Designing a minibinder against HslJ

The target is the heat shock protein HslJ from Escherichia coli. The site consists of several strands with neighbouring loops and part of a helix, and it faces helices 3 and 4 of a 90-residue binder.

Target sequence: MKKVAAFVALSLLMAGCVSNDKIAVTPEQLQHHRFVLESVNGKPVTSDKNPPEISFGEKMMISGSMCNRFSGEGKLSNGELTAKGLAMTRMMCANPQLNELDNTISEMLKEGAQVDLTANQLTLATAKQTLTYKLADLMN

Starting binder: SPEAERLLREVRELLEKMKKFLKDPKIKELYLKVAMLVEDYHKISLEEFEERLEEIRKMIKKIENKEAKRIFYEMFRLFLRLVEEKRKAQ

All structures and binding effects here are computed predictions, not experimental results. Each variant is compared with the template, the best design so far. Residues belong to the binder unless marked as the target's.

Problem: Loop residue Lys23 and helix 4 residues Glu85 and Lys88 make no lasting target contact. What does p.Lys23Gly + p.Glu85Val + p.Lys88Ala do?

Solution: Predicted binding is about the same, so the template stays. The replacements make no lasting contact either, which probably explains the tolerance.

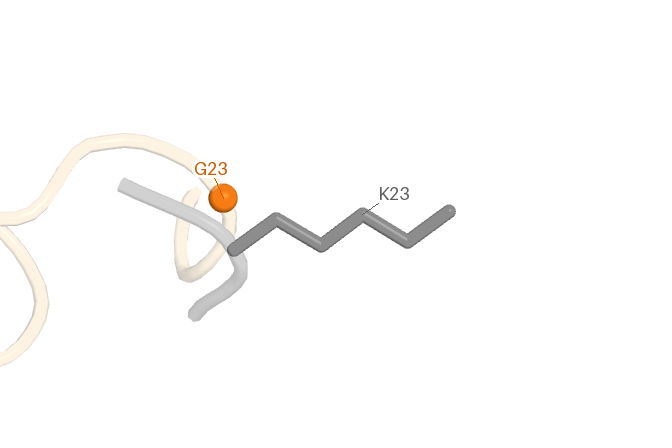
The site of p.Lys23Gly, old side chain gray and new orange; target residues, otherwise blue, are too distant to appear. Each close-up shows one of several predicted models, with close polar atoms joined by dashes; the discussion ignores those that don't recur across predictions.

Problem: Leu80, in helix 4, rests against target Gln114, Ala125 and Thr126. How does p.Leu80His fare?

Solution: It is predicted to diminish binding greatly, leaving no reliable binding arrangement. A polar ring probably fits poorly where leucine covers small side chains.

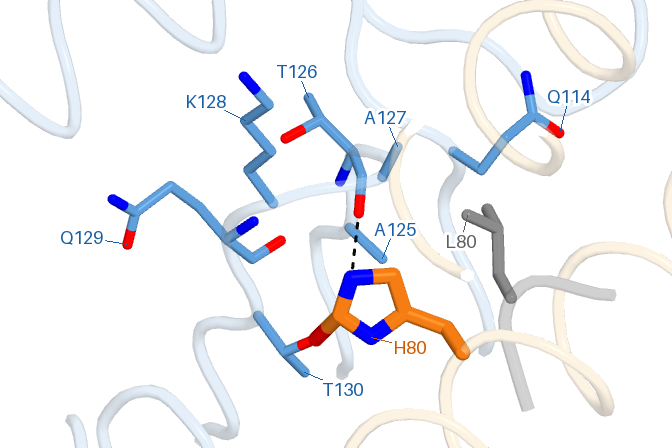
The mutation p.Leu80His beside target Gln114, Ala125 and Thr126.

Problem: Glu54 lies near the like-charged target Glu111, Phe76 touches target Gln114, and Pro25 and Phe79 lack steady contacts. What follows from p.Pro25Lys + p.Glu54Ala + p.Phe76Tyr + p.Phe79Leu?

Solution: Little change in binding is predicted, and the template stands. Tyr76 keeps the aromatic contact. Ala54 removes a likely repulsion, perhaps offset by Lys61 losing its salt bridge to target Glu80.

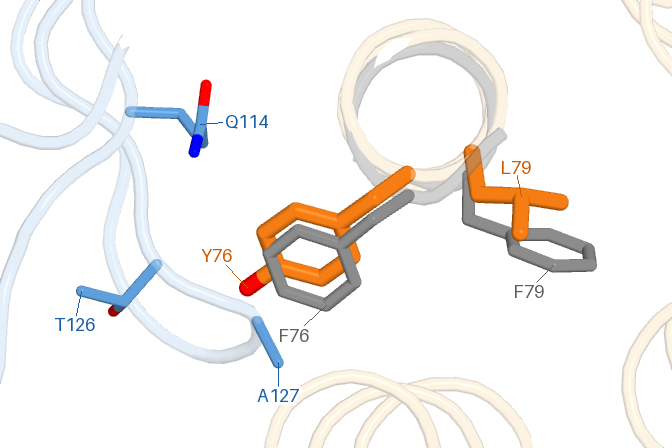
The mutations p.Phe76Tyr + p.Phe79Leu with target Gln114, Thr126 and Ala127.

Problem: Glu50, in helix 3, lies against target Ala127 and Lys128, while Glu51, Lys66 and Lys88 have no steady partners. What about p.Glu50Gln + p.Glu51Asp + p.Lys66Pro + p.Lys88Ala?

Solution: This variant is predicted to boost binding and becomes the template. Gln50 adds a hydrogen bond to the backbone of target Ala127, and Asp51 forms a salt bridge with target Lys128. A better grip on that loop is plausible, though no mutation is tested alone.

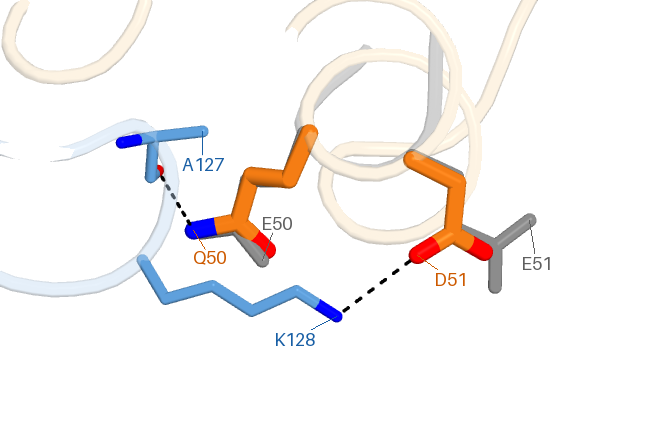
The mutations p.Glu50Gln + p.Glu51Asp with target Ala127 and Lys128.

Problem: In helix 4, Tyr73 leans on target Asn78 and Val83 grazes target Ala127; Asp40 is outside the interface. What does p.Asp40Glu + p.Tyr73Arg + p.Val83Glu do?

Solution: Predicted binding diminishes sharply, and the binder's placement becomes uncertain. Two new charges at formerly neutral contacts may be responsible.

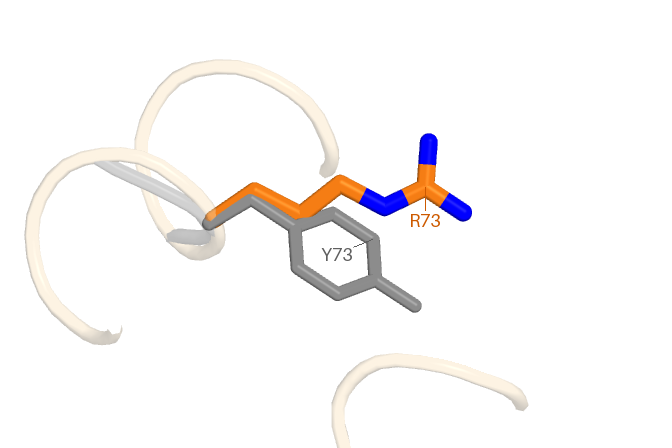
The mutation p.Tyr73Arg, old binder overlaid on the new pose, with no target residue nearby.

Problem: Gln50 holds target Ala127, Arg70 brushes target Asn78, Arg77 hydrogen-bonds to target Asp21, Asn78 and Gln114, and Arg81 pairs with target Asp21. How does p.Gln50Ile + p.Arg70Thr + p.Arg77Tyr + p.Arg81Tyr compare?

Solution: It is predicted to diminish binding greatly. Both tyrosines find hydrogen bonds, but Ile50 cannot make glutamine's, and the salt bridges to target Asp21 and Lys128 disappear. The new bonds apparently cannot compensate.

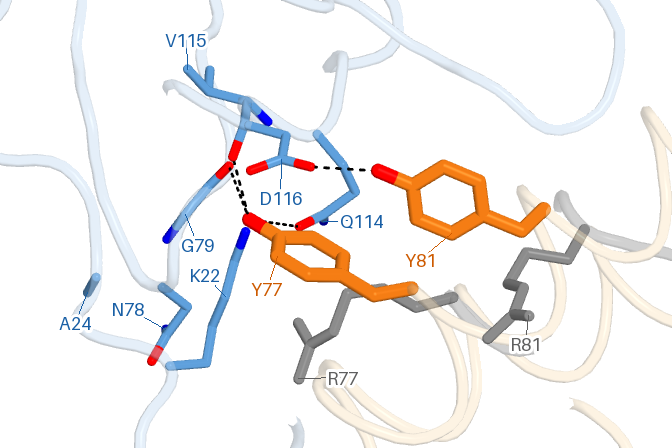
The mutations p.Arg77Tyr + p.Arg81Tyr near target Lys22, Gln114 and Asp116.

Problem: Gln50 bonds to target Ala127, Arg57 to target Glu80 and Glu111, and Glu84 to target Thr130; Glu74 skims target Lys22. What comes of p.Gln50Asp + p.Arg57Ala + p.Glu74Tyr + p.Glu84Leu?

Solution: Modelled binding diminishes steeply, with no dependable pose. Disrupting several polar contacts at once is a likely cause.

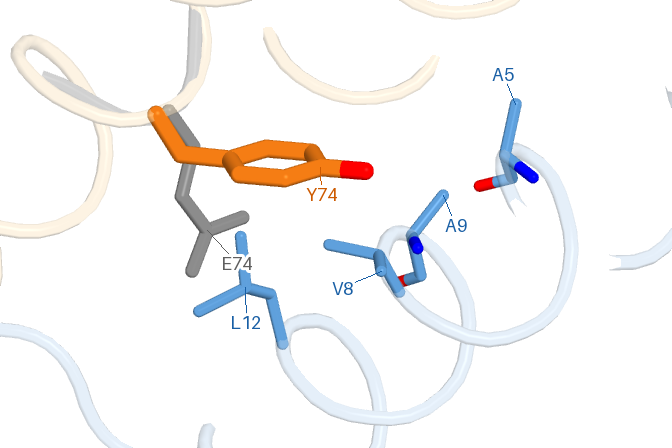
The mutation p.Glu74Tyr, old binder overlaid on the new pose, near target Ala5, Val8, Ala9 and Leu12.

Problem: Arg70 and Tyr73 adjoin target Asn78, and Leu80 covers the patch around target Ala125. What does p.Arg70Phe + p.Tyr73Asn + p.Leu80Tyr do?

Solution: The combination is predicted to diminish binding severely, and no trustworthy complex emerges. Tyr80 may be too bulky, while Asn73 gives up an aromatic surface.

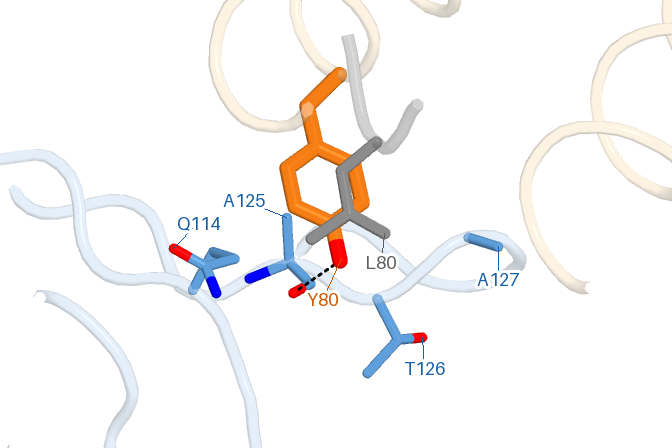
The mutation p.Leu80Tyr beside target Gln114, Ala125 and Thr126.

Problem: Tyr73 rests on target Asn78. What happens with p.Tyr73Ser alone?

Solution: Binding is predicted to diminish. Ser73 loses the contact, the binder shifts, and Arg77 loses its hydrogen bond to target Gln114. The ring probably helps seat helix 4.

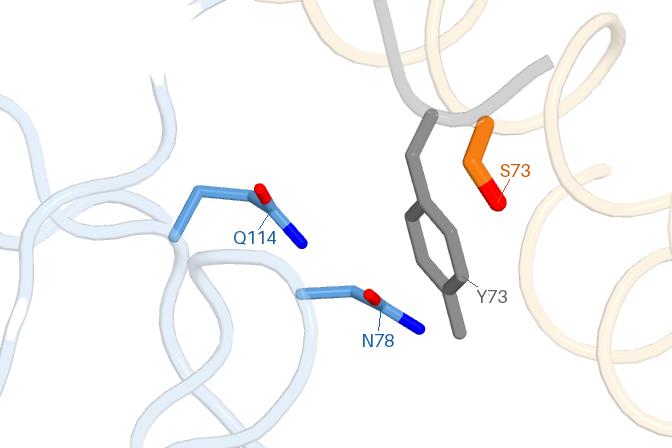
The mutation p.Tyr73Ser with target Asn78 and Gln114.

Problem: Lys28 has no steady partner, whereas Tyr73 meets target Asn78 and Leu80 meets target Ala125. How does p.Lys28Tyr + p.Tyr73Arg + p.Leu80Phe fare?

Solution: Predicted binding is greatly diminished, with the pose unresolved. Hydrophobicity alone may not suffice at position 80, although losing Tyr73 confounds the comparison.

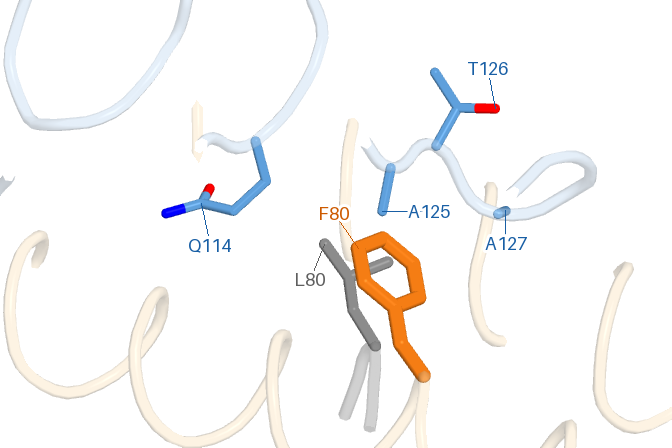
The mutation p.Leu80Phe beside target Gln114, Ala125 and Thr126.

Problem: Along helix 4, Glu74 grazes target Lys22, Leu80 fills its patch, Arg81 pairs with target Asp21, and Arg87 reaches target Asn41 and Lys128. What about p.Glu74Asp + p.Leu80Ile + p.Arg81Asn + p.Arg87His?

Solution: These mutations are predicted to diminish binding sharply. Ile80 retains only target Thr126, Asp74 approaches the like-charged target Asp21, and Asn81 and His87 lose contact. Even leucine's isomer may pack less well, but any of the four could contribute.

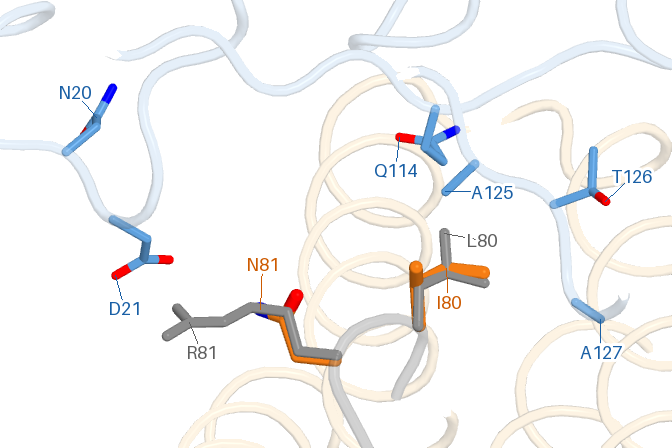
The mutations p.Leu80Ile + p.Arg81Asn near target Asp21, Gln114 and Thr126.

Problem: Glu54 sits by target Glu111 and Ala127, Arg81 by target Asp21, and Arg87 by target Asn41 and Lys128. What does p.Glu54Tyr + p.Arg81His + p.Arg87Gln do?

Solution: It probably diminishes predicted binding. In a shifted pose, Tyr54 lies against target Glu111 and Lys128, His81 meets target Leu10 and Met14, and Gln87 keeps only target Asn41. Lost salt bridges to target Asp21 and Glu80 may outweigh this packing.

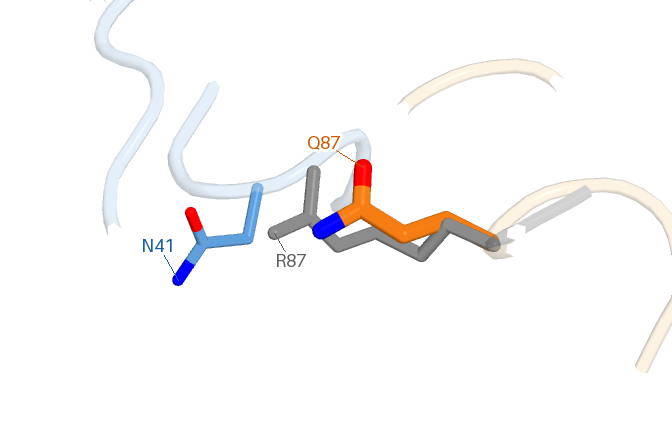
The mutation p.Arg87Gln near target Asn41, old binder overlaid on the new pose.

Problem: Glu39 is outside the interface, Tyr73 touches target Asn78, and Val83 just reaches target Ala127. What follows from p.Glu39Lys + p.Tyr73Ser + p.Val83Arg?

Solution: Binding is predicted to diminish greatly. Ser73 hydrogen-bonds to target Asn78, and Arg83 to target Thr126, Ala127 and Thr130, yet the binder shifts and Gln50, Arg77 and Leu80 each lose a contact. The new bonds seem to come at the expense of overall fit.

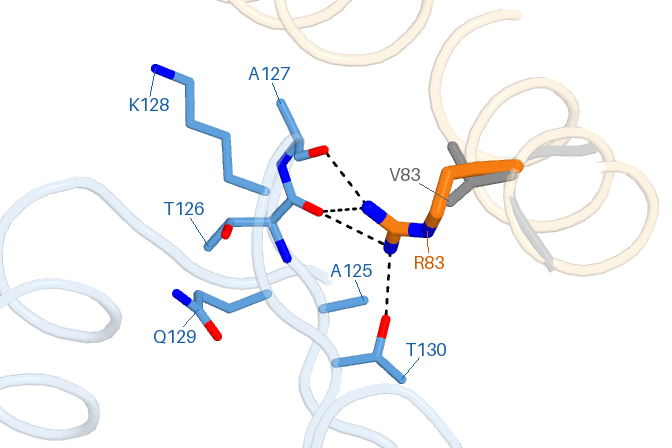
The mutation p.Val83Arg near target Thr126, Ala127 and Thr130, old binder overlaid on the new pose.

Problem: Arg70 and Val83 lightly touch target Asn78 and Ala127 respectively, and Arg81 pairs with target Asp21. How does p.Arg70Leu + p.Arg81His + p.Val83Trp compare?

Solution: Computed binding diminishes steeply, without a credible pose. Tryptophan may crowd the target loop, and mostly neutral histidine is a poor salt bridge partner.

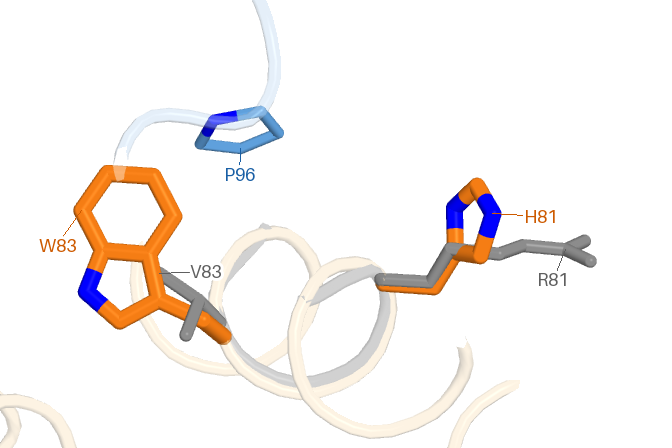
The mutations p.Arg81His + p.Val83Trp with target Pro96, old binder overlaid on the new pose.

Problem: Glu84 touches and hydrogen-bonds to target Thr130. What does p.Glu84Gln do?

Solution: It is predicted to boost binding and joins the template. Gln84 keeps the packing without the hydrogen bond, while Glu54 and Arg77 gain contacts elsewhere. The local contacts do not explain the gain.

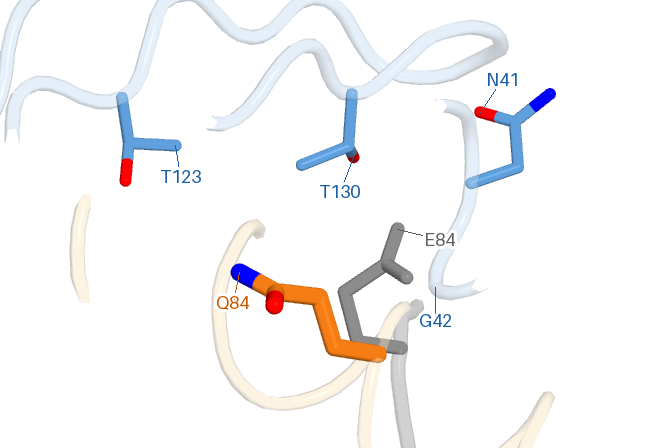
The mutation p.Glu84Gln with target Asn41, Thr123 and Thr130.

Problem: Pro25 lacks a steady partner, Arg57 in helix 3 engages target Glu80 and Glu111, and Gln84 touches target Thr130. What comes of p.Pro25Lys + p.Arg57His + p.Gln84Glu?

Solution: A boost in binding is predicted, making this the template. His57 lies against and hydrogen-bonds to target Glu80, Lys61 switches its salt bridge to target Glu111, and Glu84 regains its hydrogen bond. Giving each target glutamate its own partner may help, though His57's contribution is not isolated.

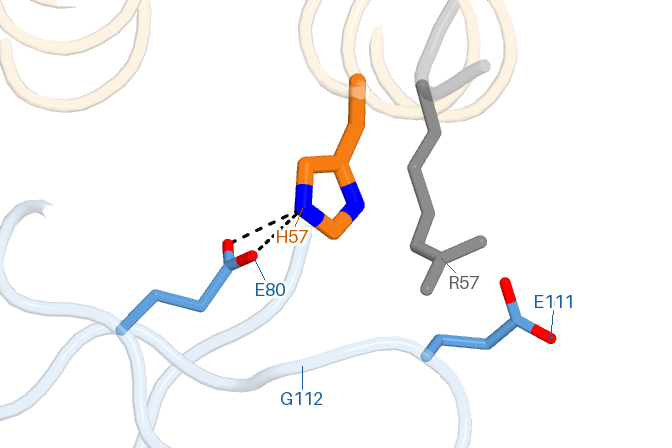
The mutation p.Arg57His with target Glu80, Glu111 and Gly112.

This last variant is the best overall, predicted to bind far better than the start through a confidently modelled interface. It carries p.Pro25Lys + p.Glu50Gln + p.Glu51Asp + p.Arg57His + p.Lys66Pro + p.Lys88Ala.

Final binder: SPEAERLLREVRELLEKMKKFLKDKKIKELYLKVAMLVEDYHKISLEEFQDRLEEIHKMIKKIENPEAKRIFYEMFRLFLRLVEEKRAAQ

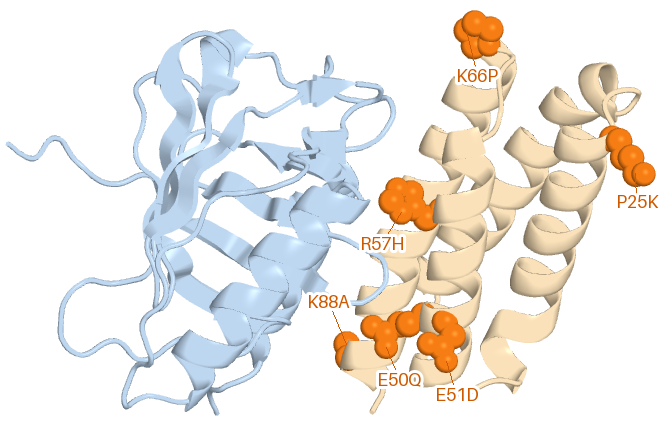
The final complex, target pale blue and binder pale orange, with side chains that differ from the start as orange spheres.

On helix 4, the predictions favor leucine at 80 against target Gln114, Ala125 and Thr126, and tyrosine at 73 against target Asn78, both supported by single mutations. Around them, they favor an aromatic ring at 76, a hydrogen-bonding arginine at 77, and glutamine or glutamate at 84. On helix 3, the preferred combination has Gln50 at the backbone of target Ala127, acids at 51 and 54 for target Lys128, and His57 and Lys61 for target Glu80 and Glu111. The predictions argue against rings at 80 or a small residue at 73 and, from combined mutations only, against bulk or charge at 83 and replacing the arginines at 77, 81 and 87.